# Designing a nanobody against a response regulator receiver protein

How does a binder cover exposed methionines and alanines while accommodating the charged side chains beside them? That is the problem at this largely helical site on a response regulator receiver protein from Desulfovibrionaceae. Nothing here has been assayed: all structures and effects on binding are model predictions.

Target sequence: MPRFLVVDDSSSARRFLQGILTPLGECDMAASGMEAVLSVARAMEDGWRYDAIFMDIMMPEVDGLTACRKIREMEAAAGLDFCDISRIVVISCLSDSGHVLDAQFESGADVYLTKPVEVGAVQEVLRNLGLSGEQLIGMDGEEF

Starting nanobody: EVQLVESGGGLVQAGGSLRLSCVASGITVSRRFLAWYRQPPGNERDWVATILGGKTYYADSVKGRFTVSRDNAKNTLYLQMNSLEPEDTATYYCWDALNDIWGQGTLVTVSS

Predicted structure:
């Protein structure tokens, strides 16, 4: 069963994503980049990791891209490779796509979502990451 | 306020051993996410070893030769380095991942 972390300083944004993710797996919440980093550290100490982290990048104090870099540093410092690290979905506004692309490469994020975040967009991301499960239950074994 | 102070570096012959210490203040080392990094001369900082709760992790280049440990009573993180090689020459830093605090470093020079 997948484990999710939702990181946003807005309680309504966290609850929106929680509503989408809870049917698919367990969902933890963080209100800041630092709280997200602490949640990841605790998971690693307990011997597990989040399958996907949904990270809003515009937060006070520790922004989401800084939190992503920190998470990747902690994973590297635990000797984790690509197969073992969490998937990170960054959520941003469209206002600075050039800056966002550069930060995505440097932060280690896997996927980008733009605001406003819609249910269908989240479900498509989960399908592409192999975390939805419903669409790909081998009904007749077709592949493309 | 949070400080990490490394010590124990020095000049050592290849095949020798050193133990580095990282004394912490402002935090407790118990069960904390703490790591050792090193920066060889003219190169980038590389991860060496990590202690997190009851678990330890090592870079492939040091596995079997280096051991990370902690002494909660002395609030100190250790790196025991055995079978040292010239390529282990670097400034060694300890890192508190959660506060993103680094020590000042201690230089280890391994001579052939």
């Amino acid at each position: 069963m997948p484990r999710f972390l939702v990181v946003d300083d807005s309680s309504s944004a966290r609850r929106f994503l929680q509503g989408i993710l809870t049917p698919l797996g367990e969902c933890d919440m963080a209100a800041s980049g630092m709280e997200a980093v602490l949640s990841v550290a605790r998971a690693m100490e307990d011997g597990w990791r989040y399958d996907a982290i949904f990270m809003d990048i515009m937060m006070p104090e520790v922004d989401g891209l800084t939190a992503c870099r920190k998470i990747r540093e902690m994973e590297a410092a635990a000797g984790l490779d690509f197969c073992d690290i969490s998937r990170i979905v960054v959520i941003s506004c469209l206002s600075d796509s050039g800056h966002v692309l550069d930060a995505q490469f440097e932060s280690g994020a896997d996927v980008y979502l733009t605001k406003p975040v819609e249910v269908g967009a989240v479900q498509e991301v989960l399908r592409n990451l192999g975390l939805s499960g419903e669409q790909l239950i081998g009904m007749d074994g077709e592949e493309f | 306020e949070v400080q990490l102070v490394e010590s124990g570096g020095g000049l050592v012959q290849a095949g020798g051993s050193l133990r580095l210490s990282c004394v912490a203040s402002g935090i407790t080392v118990s069960r904390r996410f703490l790591a050792w990094y090193r920066q060889p001369p003219g190169n980038e900082r590389d991860w060496v070893a990590t202690i997190l709760g009851g678990k330890t992790y090592y870079a492939d280049s040091v596995k079997g030769r280096f051991t990370v440990s902690r002494d909660n009573a002395k609030n100190t993180l250790y790196l025991q380095m055995n079978s040292l090689e010239p390529e282990d020459t670097a400034t060694y830093y300890c890192w508190d991942a959660l506060n993103d605090i680094w020590g000042q470093g201690t230089l280890v020079t391994v001579s052939s």

Numbering runs sequentially along each chain rather than by an antibody scheme. Residues belong to the binder unless marked as the target's.

## 1. Tyr57Lys + Asn99Leu

Tyr57 in CDR2 rests against target Ala78, while Asn99 in CDR3 has no steady partner. When Tyr57Lys + Asn99Leu is modeled, the complex is destabilized, and the starting design remains the current lead. No reliable pose emerges. Lysine may suit a methyl surface poorly, but either swap could be responsible.

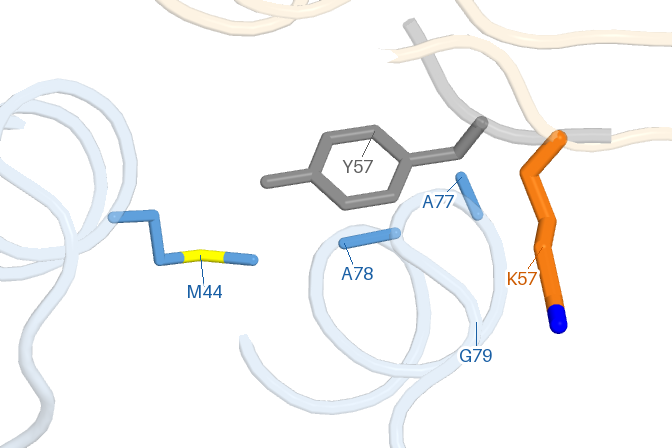
Tyr57Lys near target Met44, Ala77, Ala78 and Gly79, with the old side chain gray, the new one orange and target residues blue. Dashes in these pictures mark polar contacts in a single prediction; the discussion ignores those that don't recur across predictions.

## 2. Gly53Ser

Gly53 in CDR2 just grazes target Glu45. In our computational screen, Gly53Ser is predicted to weaken binding and is dropped. The variant cannot be placed with confidence; the loop may need glycine's backbone freedom.

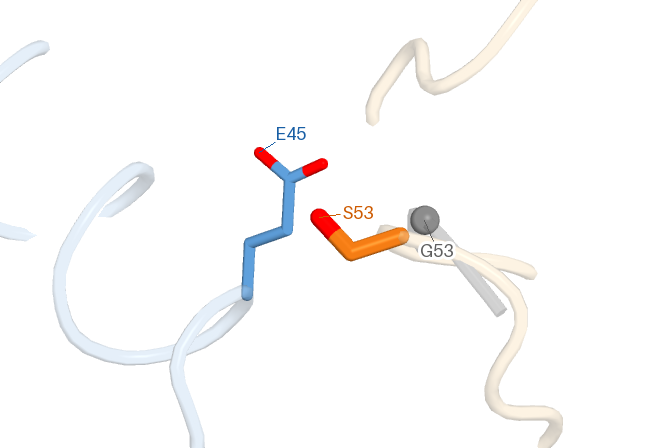
Gly53Ser beside target Glu45, with the variant laid onto the earlier design's pose.

## 3. Leu52Val

Leu52 in CDR2 lies against target Met44 and Glu45. By the model's reckoning, Leu52Val is a far stronger binder and becomes the current lead. Valine keeps the Glu45 contact, and Tyr57 gains a hydrogen bond to the target's Met44 backbone. The shorter side chain probably lets the loop settle closer.

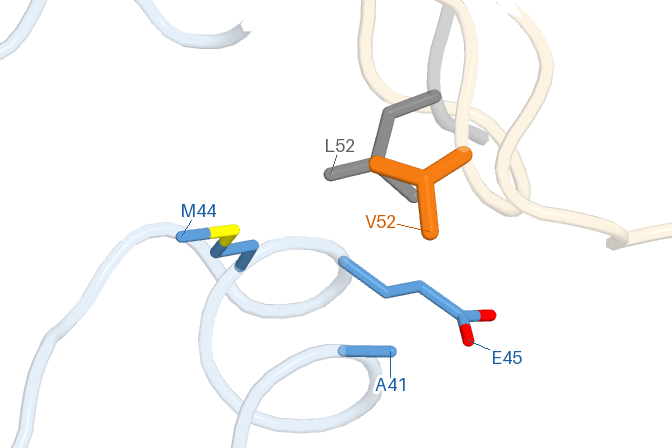
Leu52Val near target Ala41, Met44 and Glu45.

## 4. Thr50Trp

Thr50 in CDR2 hydrogen-bonds to the backbone of target Ala77. The Thr50Trp variant is predicted to bind far less tightly than the current lead and is set aside. It has no dependable pose. Tryptophan removes the hydroxyl and likely crowds a close approach to the helix.

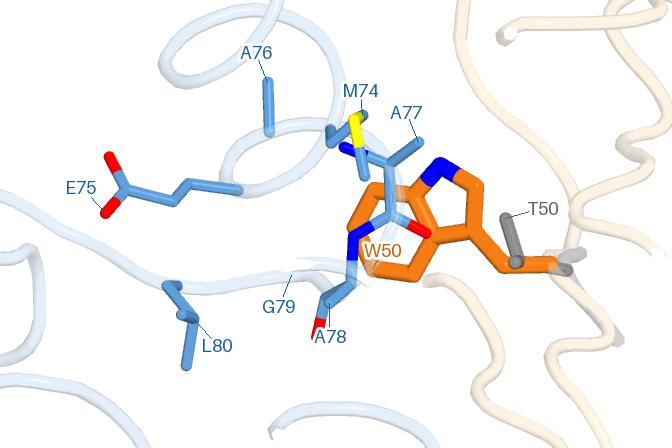
Thr50Trp near target Met74 through Leu80, with the variant laid onto the earlier design's pose.

## 5. Ala97Val

Ala97 in CDR3 hydrogen-bonds through its backbone to target Lys70. When Ala97Val is modeled, the complex is strongly destabilized, so alanine stays. The binding geometry becomes uncertain, perhaps because there is no room for a branched side chain.

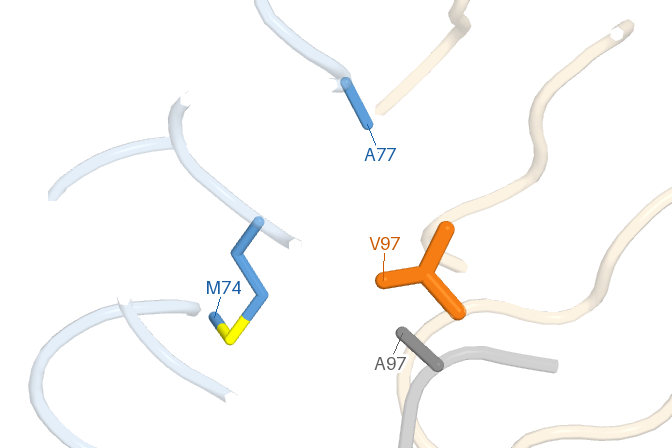
Ala97Val near target Met74 and Ala77.

## 6. Leu98Pro

Leu98 in CDR3 touches target Leu38. Our screen predicts that Leu98Pro strengthens binding, making it the current lead. Proline meets target Ala41 instead, and the interface shifts. Arg31 trades its salt bridge with target Glu45 for a hydrogen bond to that residue's backbone, and the Phe33 backbone also bonds to Glu45. Thr50 nestles against target Ala77, while framework Trp47 leaves target Ala78 and Gly79. Proline may stiffen CDR3 in a favorable shape.

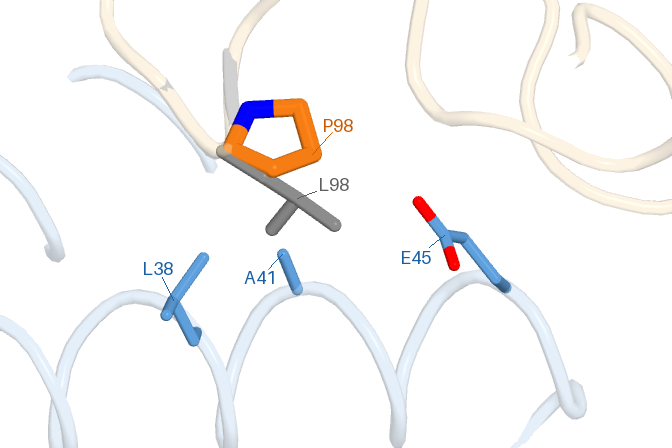
Leu98Pro near target Leu38, Ala41 and Glu45, with the old binder laid onto the new pose.

## 7. Tyr57His + Ala97Ile

Tyr57 contacts target Ala78, and Ala97 now sits against target Met74. The model rates Tyr57His + Ala97Ile a far weaker binder than the current lead, and neither swap is kept.

His57 adds a hydrogen bond to the target's Ala78 backbone, and Ile97 spreads across target Lys70, Glu73 and Met74. Gly53 and Arg70 engage target Glu45, but Arg31 and Phe33 lose their hydrogen bonds to it, and Pro98 leaves target Ala41. Bulk at 97 may displace the binder, as step 5 suggests, though histidine could contribute.

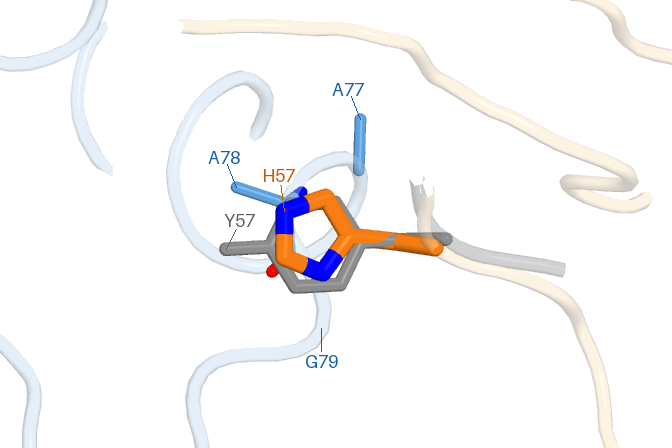
Tyr57His near target Ala77, Ala78 and Gly79.

## 8. Gly53Asn

Gly53 has only a glancing contact with target Glu45. The Gly53Asn variant is expected to bind much less tightly, and the current lead stands. Asparagine presses against Glu45, Arg31 gains a salt bridge with target Asp46, and Phe33 reaches target Ala78. These gains do not explain the loss; as with serine, a side chain may strain the loop.

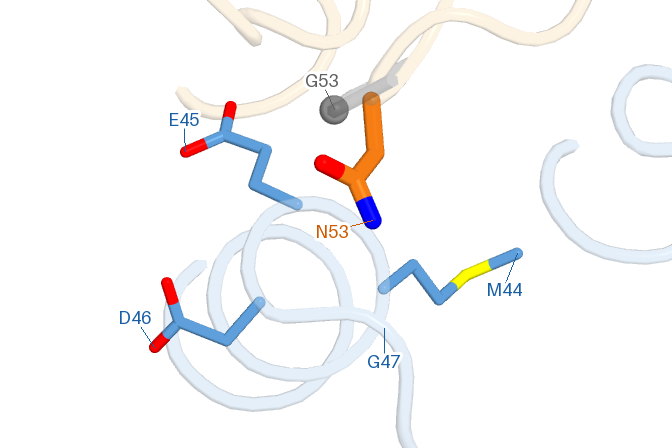
Gly53Asn near target Met44, Glu45, Asp46 and Gly47.

## 9. Arg31Lys

Arg31 in CDR1 hydrogen-bonds to the backbone of target Glu45. When Arg31Lys is modeled, the complex is essentially unaffected, and arginine is retained. Lysine forms a salt bridge with target Asp46 instead. Either positive side chain seems to suit this acidic edge.

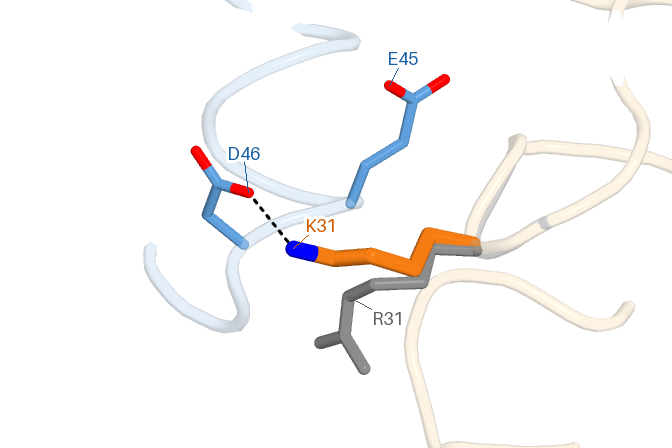
Arg31Lys beside target Glu45 and Asp46.

## 10. Ala97Gly

The Ala97 methyl group rests on target Met74. In our screen, Ala97Gly is predicted to weaken binding and is not adopted. Glycine hardly reaches the methionine, although Phe33 picks up target Ala78. Together with the valine result, this suggests a space that fits one methyl group.

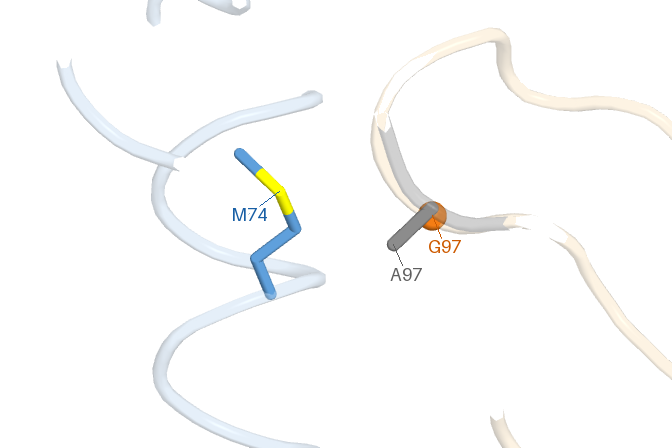
Ala97Gly beside target Met74.

## 11. Phe33Met

Phe33 in CDR1 covers target Met44, Met74 and Ala77, and its backbone bonds to target Glu45. By the model's reckoning, Phe33Met is a far weaker binder, so phenylalanine stays. Methionine keeps all those contacts, while Trp95 and Asp100 approach target Glu73, the aspartate bringing like charges together. That repulsion may hurt, and a flexible chain probably fills the patch less well than a rigid ring.

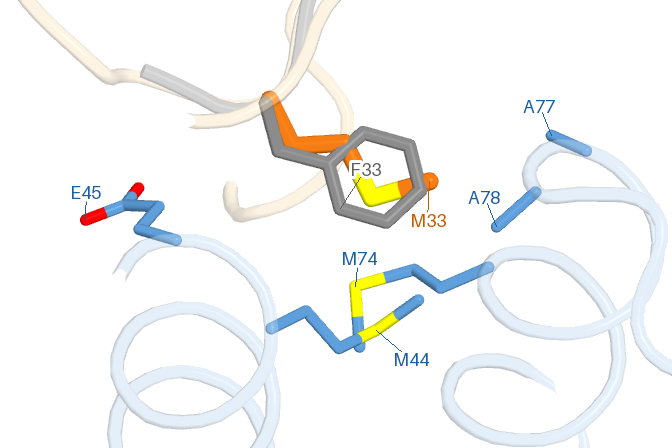
Phe33Met among target Met44, Glu45, Met74, Ala77 and Ala78.

## 12. Gly53Ser + Ala97Pro

Gly53 skims target Glu45, and Ala97 leans on target Met74. The Gly53Ser + Ala97Pro variant is predicted to bind far less tightly than the current lead and is discarded. The model finds no convincing placement. Serine was already unfavorable in step 2, and proline may distort CDR3, but their shares are unknown.

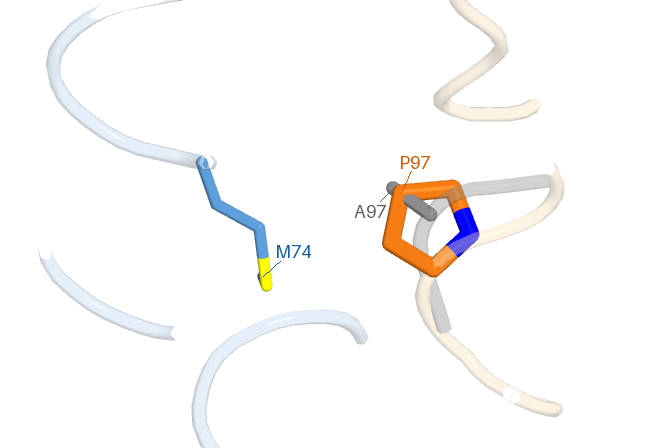
Ala97Pro beside target Met74.

## 13. Arg31Ile

Arg31 donates a hydrogen bond to the target's Glu45 backbone. When Arg31Ile is modeled, the complex is destabilized, leaving the current lead in place. Isoleucine touches Glu45 but offers neither a side-chain hydrogen bond nor a charge, which likely explains why it fares worse than lysine.

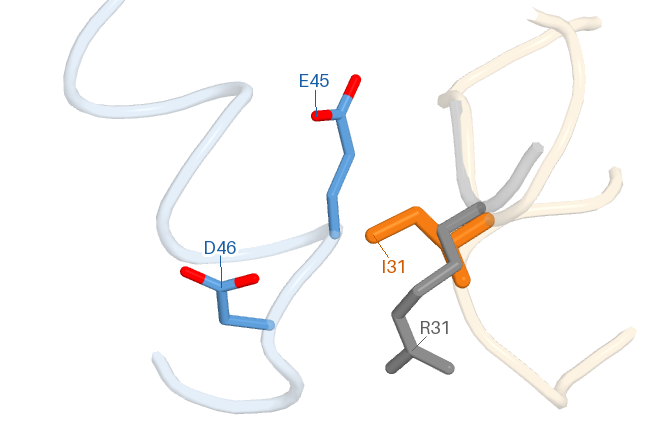
Arg31Ile beside target Glu45 and Asp46.

## 14. Gly53Asn + Tyr57Ile

Gly53 brushes target Glu45, and Tyr57 lies on target Ala78. Our screen predicts that Gly53Asn + Tyr57Ile weakens binding, and the pair is dropped. Ile57 keeps the Ala78 contact, and the contacts gained in step 8 reappear. The penalty is milder than for asparagine alone, hinting that an aliphatic residue at 57 helps.

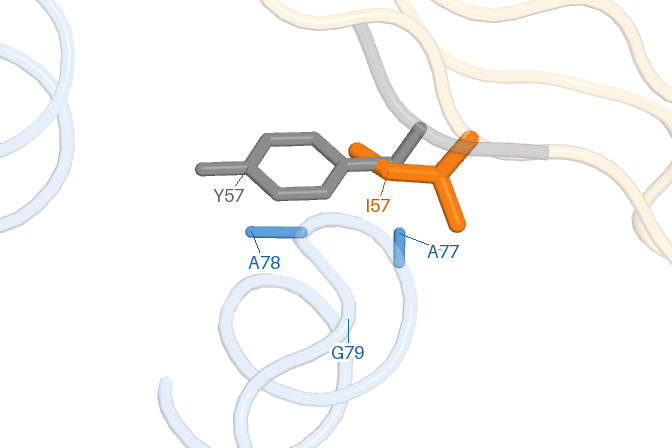
Tyr57Ile near target Ala77, Ala78 and Gly79.

## 15. Tyr57Leu + Asn99Val

Tyr57 meets target Ala78, while Asn99 lightly touches target Leu38. The model rates Tyr57Leu + Asn99Val a stronger binder, and it becomes the current lead. Leu57 stays on Ala78, which Phe33 now also reaches, while Trp47 leaves target Ala77. Val99 remains marginal to the interface. Leucine plausibly fits the small nonpolar surface better, but neither swap is tested alone.

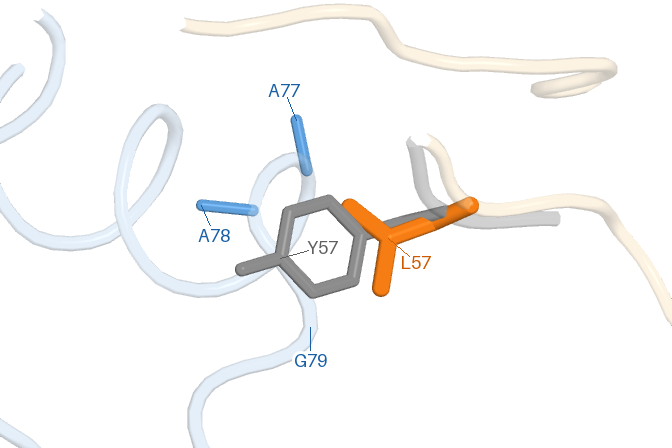
Tyr57Leu near target Ala77, Ala78 and Gly79.

## The resulting design

The best design carries Leu52Val + Tyr57Leu + Leu98Pro + Asn99Val. It is predicted to bind far better than the start, with a confidently modeled interface.

Final nanobody: EVQLVESGGGLVQAGGSLRLSCVASGITVSRRFLAWYRQPPGNERDWVATIVGGKTLYADSVKGRFTVSRDNAKNTLYLQMNSLEPEDTATYYCWDAPVDIWGQGTLVTVSS

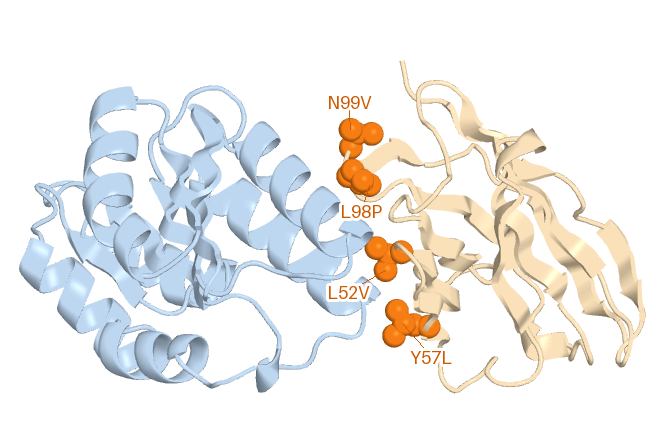
The whole final complex, with the target pale blue, the binder pale orange and side chains that differ from the start as orange spheres.

## What this target wants

The predictions favor a close nonpolar fit over target Met44, Met74, Ala77 and Ala78. An aromatic ring at 33 spans that patch, with Trp95 and a small Ala97 on target Met74. Compact Val52 suits target Met44 and Glu45, and Pro98 meets target Ala41. An aliphatic residue at 57 appears to suit target Ala78, though the evidence comes from paired swaps.

Polar contacts ring this center. The model prefers a positive residue at 31, near target Glu45 and Asp46, and a small Thr50 bonding to the target's Ala77 backbone. Lys55 bonds to the target's Ala78 backbone and Asp100 pairs with target Lys70, although neither is varied here.

The predictions argue against adding a side chain at 53, putting bulk at 50, going larger or smaller than alanine at 97, removing the charge at 31, or trading the ring at 33 for a flexible chain.